The starting design is a helical minibinder of 77 residues, and its target is a competence protein from Planococcaceae.

Target: MELDKHLVLWSLDKRSIYAVAGWYIKPFRSIILTSDGPIYSELKPSEVMQLFCVLHGASYKGREEATRILSNFRFNKKVPVMIASPDVAAFPTCSPSHLDCVWIFNQPMSFVEISETRTLIVFGDGQKLEVSVSVSLLEKQCSRMYSVIGYQMKQK

Starting design: DEAEKILDFLLDKYSDFSEEEKKIIRKLFKEVKKSGGKKRFERLFRIHFSMISSNKKLSQEEKEEIIDTVFEALEEE

Backbone model:
Amino acid sequence: MELDKHLVLWSLDKRSIYAVAGWYIKPFRSIILTSDGPIYSELKPSEVMQLFCVLHGASYKGREEATRILSNFRFNKKVPVMIASPDVAAFPTCSPSHLDCVWIFNQPMSFVEISETRTLIVFGDGQKLEVSVSVSLLEKQCSRMYSVIGYQMKQK
Amino acid sequence: DEAEKILDFLLDKYSDFSEEEKKIIRKLFKEVKKSGGKKRFERLFRIHFSMISSNKKLSQEEKEEIIDTVFEALEEE
């Protein structure tokens, strides 16, 4: 586990990212789960997402707006975002302003129900992450993310 | 307190965590406890514990044991 300066986020291969969530141990305000384990950042999750978006040529807000427009305004809340076509995309598990929110990245993964309100995400390398939302919500958000990826590829 | 002592014991029982990771998990428990109500505390701790332990050999059952034992002890305080 490496507690690192924000330069690590600058150079981080975004294709290695599984998830981004809040963190509460100062000076860190977010935790980023990668294929190599967790990374801690002094940036809030929203600032991490903004940085990833900007490094690929447009702001988080711009990508959020693009998702709304390309979906013909069918996706308006908890909107998935395309960060770098076609590989790097993410969806939030709930409102991004909520403490429970986890951004889930486009990776090979499966969902295992723990309860009606708790799901275990199992990534392709066997790493496991619990989130406080149902399997059906995750499946819906994942489907929406794949639609966003499809919309972007169609517009090429 | 008793919940924190039980957390310490369970983290030591499993060799999966480094001393630095145990320190982080103990701090996480204390900081999230400040978030307010018991349901919110447990929910946030579960999410963040799962992230820091995502690549550990611990089974899901073992992780559930740690969480359930700690939060049961907390309720008895």

The binder's helix 2 lies along the target's W23, Y24 and I25 loop. Helix 3 runs from target L99 and D100 to a hydrophobic strand surface, where binder M51 meets target A19, I31, L33 and L129. The following loop and helix 4 reach target Q127, K128 and R118. All structures and binding changes here come from computation, not laboratory measurement. Edits always refer to the binder.

## Variant 1: positions 43 and 64

The edits are R to D at position 43 and E to Q at position 64. Predicted binding is impaired. R43 forms a salt bridge with target D100, and E64 forms one with target R118. Both bridges disappear, a likely cause of the decline, though their separate costs are unknown.

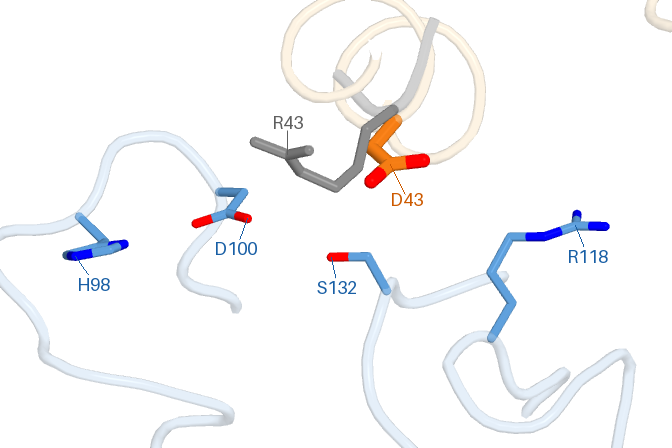
R to D at position 43 near target D100 and S132, with the old side chain gray, the new one orange and target residues blue. Dashes in these pictures mark polar contacts in a single prediction; the discussion ignores those that don't recur across predictions.

## Variant 2: positions 28, 48 and 52

This variant changes L to D at position 28, H to N at 48 and I to M at 52. Per the model, binding drops sharply, and the binder cannot be placed reliably. In the current lead, L28 and H48 rest against target W23, which I52 grazes. A charge beside that aromatic ring may be costly, but no edit is isolated.

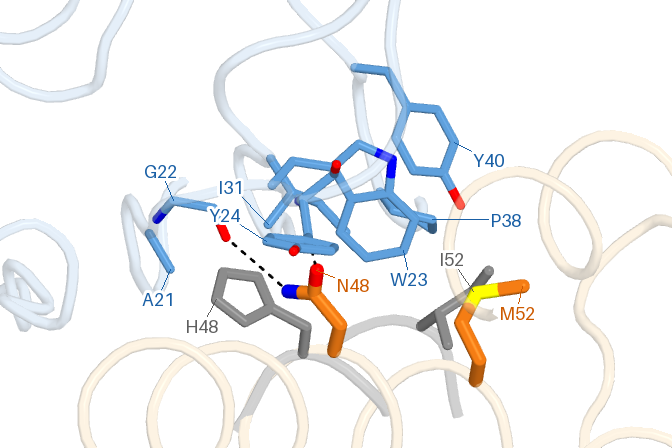
H to N at position 48 and I to M at 52, near target G22, W23 and Y24.

## Variant 3: positions 64 and 76

With E to D at position 64 and E to K at 76, predicted binding is better than that of the current lead. The shorter D64 keeps the salt bridge to target R118, still near the like charge of target E130. Binder Q60 gains a hydrogen bond to E130 and contact with target I114, which may explain the rise. Position 76 makes no lasting contact. Both edits carry forward.

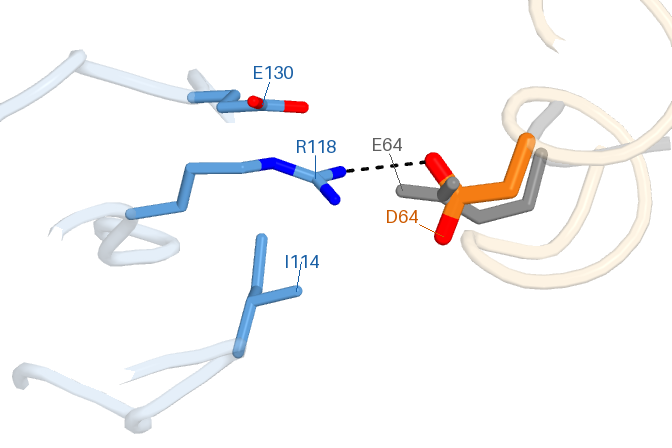
E to D at position 64, with target I114, R118 and E130.

## Variant 4: positions 46 and 48

Here R to S at position 46 and H to D at 48 lower computed binding greatly, leaving no dependable placement. In the current lead, R46 lies against target R118 despite their shared charge, and H48 hydrogen-bonds to the backbone of target G22. Serine offers less surface, and aspartate may suit a backbone partner poorly.

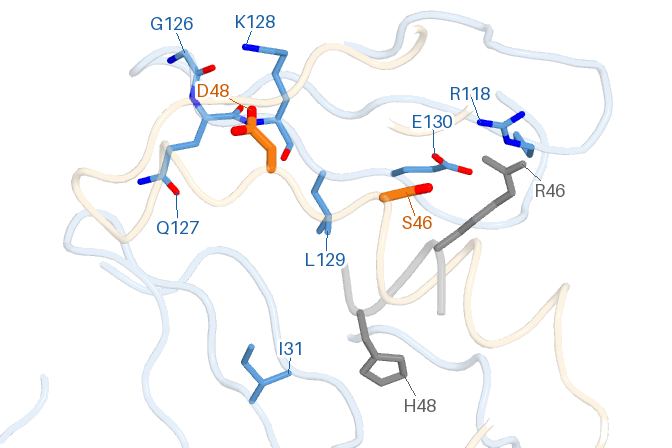
H to D at position 48 and R to S at 46, laid onto the earlier design's pose, with target I31, R118 and E130.

## Variant 5: positions 54 and 64

Changing S to V at position 54 and D to V at 64 is predicted to hurt binding badly. V54 still touches target L33 but loses the serine's hydrogen bond to target Q127 and its backbone pairing with target K128. V64 cannot form the salt bridge to target R118. Nonpolar contact seems a poor substitute for these polar links.

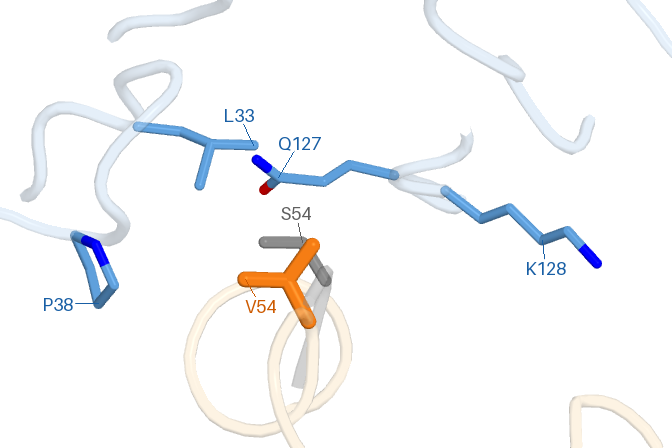
S to V at position 54, with target L33, Q127 and K128.

## Variant 6: positions 31 and 60

Under E to Y at position 31 and Q to N at 60, modelled binding is impaired. Y31 adds target I25 to an existing contact with target Y24. The shorter N60 meets target L120 but gives up target I114 and the hydrogen bond to target E130. These losses, with reduced contact at binder R43 and R46, may outweigh the gains.

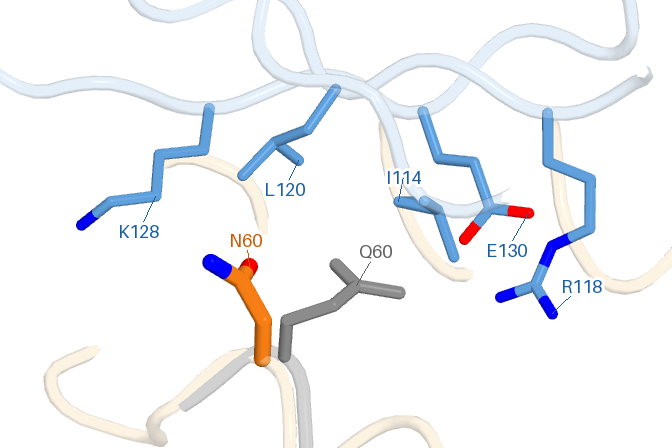
Q to N at position 60, with target I114, L120 and E130.

## Variant 7: positions 28 and 44

After L to Q at both positions 28 and 44, the model moves binding neither up nor down appreciably. Q28 holds the contact with target W23 and adds target I25, while Q44 largely withdraws from target L99 and D100. Either uncharged polar side chains are tolerated here or the effects cancel. The current lead stays.

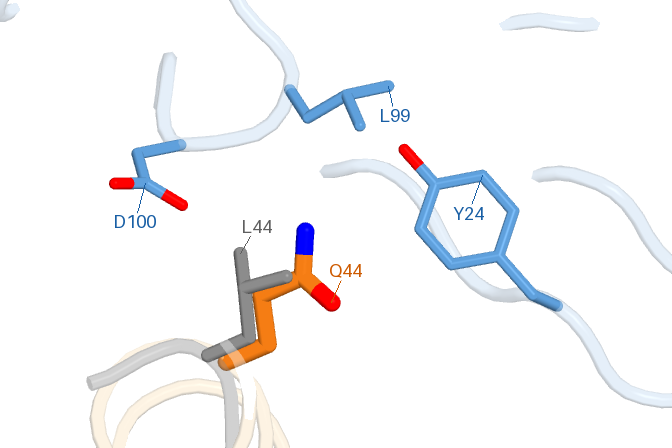
L to Q at position 44, with target Y24, L99 and D100.

## Variant 8: positions 38, 50 and 51

The edits are K to Y at position 38, S to T at 50 and M to Y at 51. Predicted binding is far worse than that of the current lead, with no trustworthy docking. K38 has no regular target partner, but S50 hydrogen-bonds to the backbone of target E130, and flexible M51 fits the hydrophobic strand surface. Branched threonine or bulky tyrosine could crowd these sites.

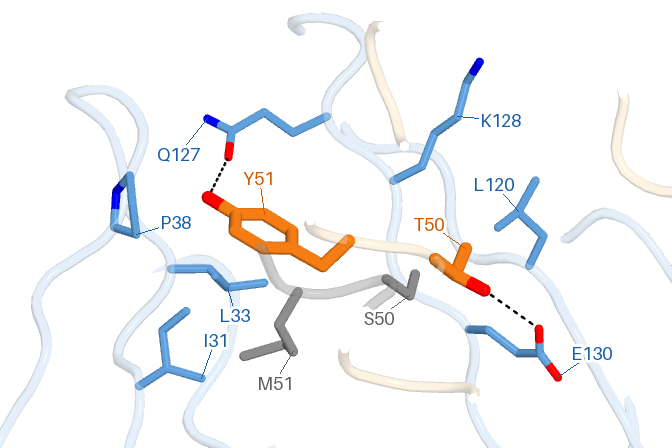
M to Y at position 51 and S to T at 50, near target I31, L33 and E130.

## Variant 9: positions 43 and 54

Here R to Y at position 43 and S to H at 54 lower predicted binding steeply, and the binder's position becomes uncertain. Tyrosine cannot replace the salt bridge to target D100. Histidine may be too large for the serine's place beside target L33, Q127 and K128.

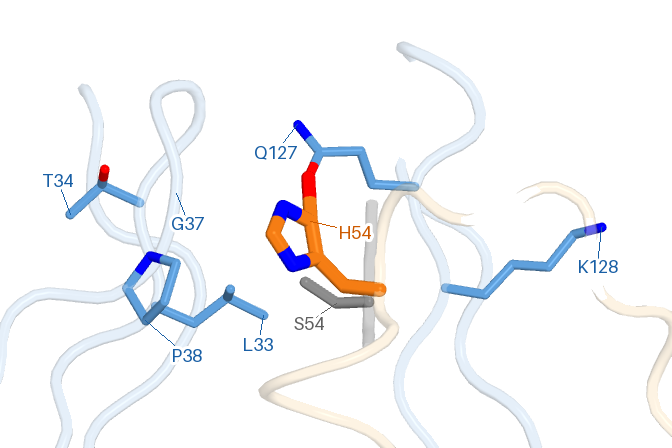
S to H at position 54, with target L33, Q127 and K128.

## Variant 10: positions 35 and 58

Changing S to K at position 35 and L to I at 58 helps computed binding. Neither old residue holds a lasting target contact. K35 now reaches target Y24, plausibly using its long aliphatic stem, while I58 only brushes target K128. The added tyrosine contact may account for the gain, and both edits join the current lead.

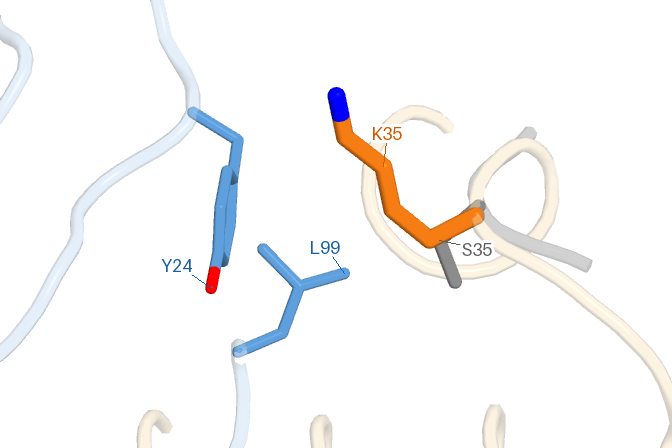
S to K at position 35, with target Y24 and L99.

## Variant 11: positions 35, 50 and 59

Under K to A at position 35, S to H at 50 and S to P at 59, predicted binding is severely impaired. A35 no longer reaches target Y24. H50 still hydrogen-bonds to target E130, but the serine's bond to that residue's backbone is gone. P59 loses a faint contact with target K128 and may constrain the loop. Any of these could contribute.

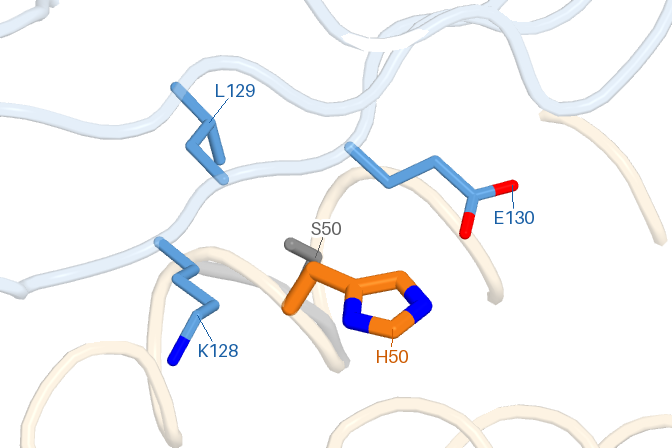
S to H at position 50, with target K128, L129 and E130.

## Variant 12: positions 40 and 55

After R to L at position 40 and N to S at 55, the model leaves binding about level. Position 40 only skims target L99 either way, and S55 touches target Q127 as N55 does. These contacts seem to demand little specific chemistry, and neither edit is kept.

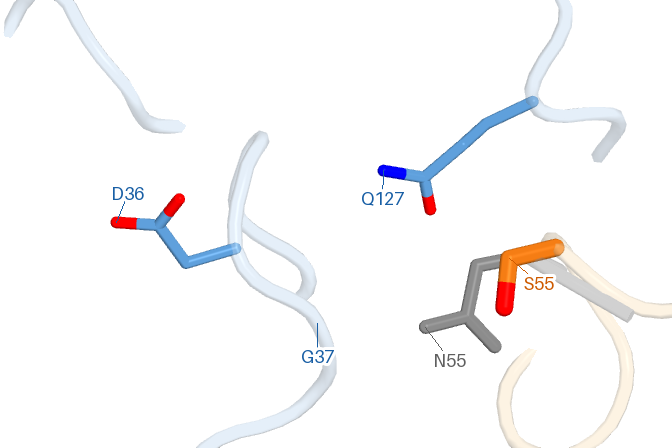
N to S at position 55, with target D36, G37 and Q127.

## Variant 13: positions 1, 17 and 48

With D to S at position 1, F to L at 17 and H to N at 48, predicted binding is better than that of the current lead. Positions 1 and 17 make no persistent target contact. N48 retains the histidine's hydrogen bond to the backbone of target G22 and its contacts with target W23 and Y24.

Binder L28, L44 and I47 gain target I25, Y24 and V102 respectively, suggesting closer seating. All three edits carry forward. Since N48 is tolerated here, the drop in variant 2 more likely involves D28 or M52.

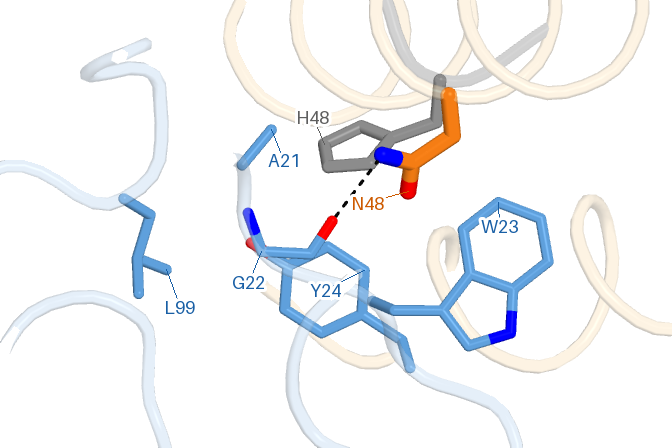
H to N at position 48, with target G22, W23 and Y24.

## Variant 14: positions 43 and 46

Here R to K at position 43 and R to S at 46 lower modelled binding greatly. K43 preserves the salt bridge to target D100, whereas S46 loses target R118 and scarcely reaches target E130. Together with variant 4, this casts suspicion on the short serine, though it is never tested alone.

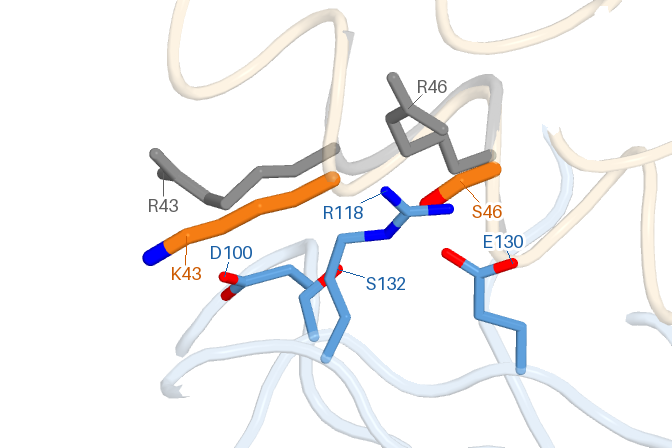
R to K at position 43 and R to S at 46, with target D100, R118, E130 and S132.

## Variant 15: positions 27 and 35

Changing K to L at both positions 27 and 35 is roughly neutral for predicted binding. L27 keeps the contact with target I25, and L35 keeps the one with target Y24. Aliphatic surface thus seems to matter more here than charge. The current lead retains its lysines.

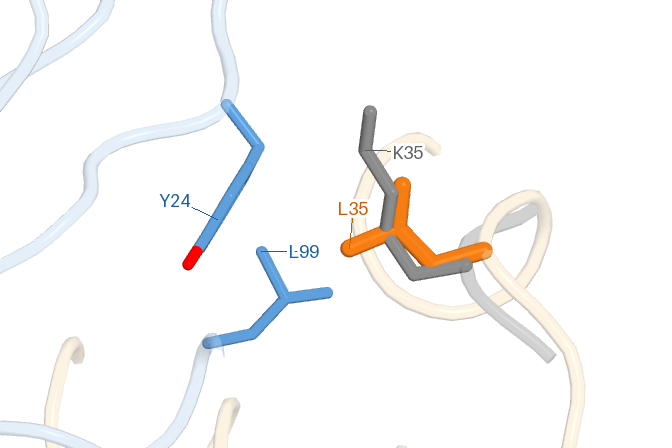
K to L at position 35, with target Y24 and L99.

## Variant 16: positions 28, 35 and 43

Under L to F at position 28, K to R at 35 and R to Q at 43, computed binding is impaired. F28 trades target W23 for Y24, while binder E31, V32 and N48 lose that tyrosine and R35 hardly meets it. The new ring may displace its neighbors. Neutral Q43 also forfeits the salt bridge to target D100.

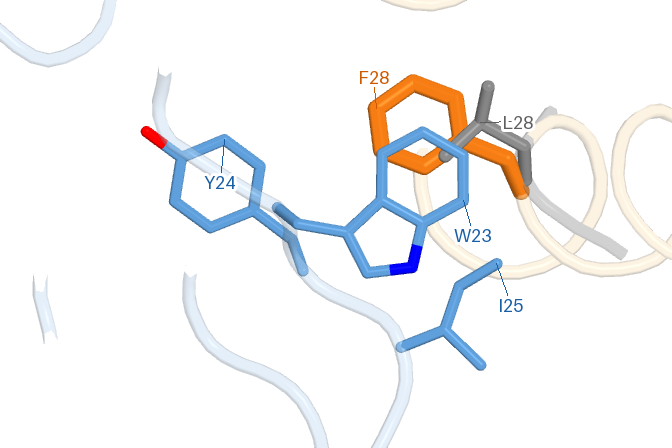
L to F at position 28, with target W23, Y24 and I25.

## What the predictions favor

Variant 13 is the best design overall, with a confidently modelled interface and predicted binding far above the start. It carries S1, L17, K35, N48, I58, D64 and K76.

Final design: SEAEKILDFLLDKYSDLSEEEKKIIRKLFKEVKKKGGKKRFERLFRINFSMISSNKKISQEEKDEIIDTVFEALEKE

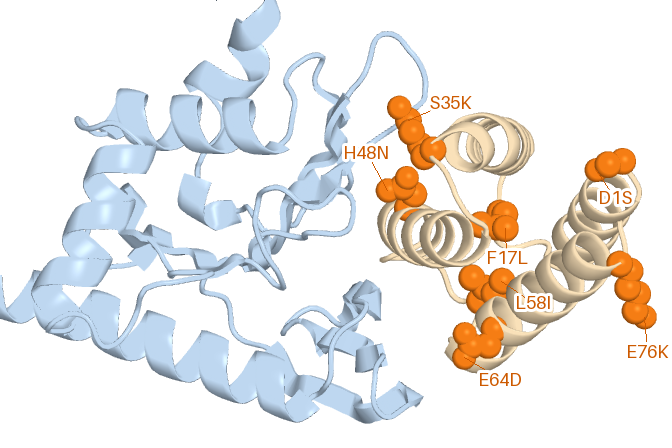
The final complex, with the target pale blue, the binder pale orange and side chains that differ from the start as orange spheres.

Edits come in groups, so preferences at single positions remain inferences. Around target W23, Y24 and I25, the predictions favor leucine or glutamine at binder position 28 and lysine or leucine at 27 and 35. At 48 they favor asparagine or histidine, hydrogen-bonded to the backbone of target G22.

On the strands, they favor flexible M51 against the hydrophobic surface, small serines at 50 and 54 for backbone hydrogen bonds, and Q60 reaching target E130. They also favor R43 opposite target D100, an acid at 64 opposite target R118, and the long R46 despite its like-charged neighbor.

Poorer predictions accompany breaking either salt bridge, shortening position 46 or 60, enlarging 50 or 54, placing an aromatic ring at 28 or 51, and putting aspartate at 28 or 48.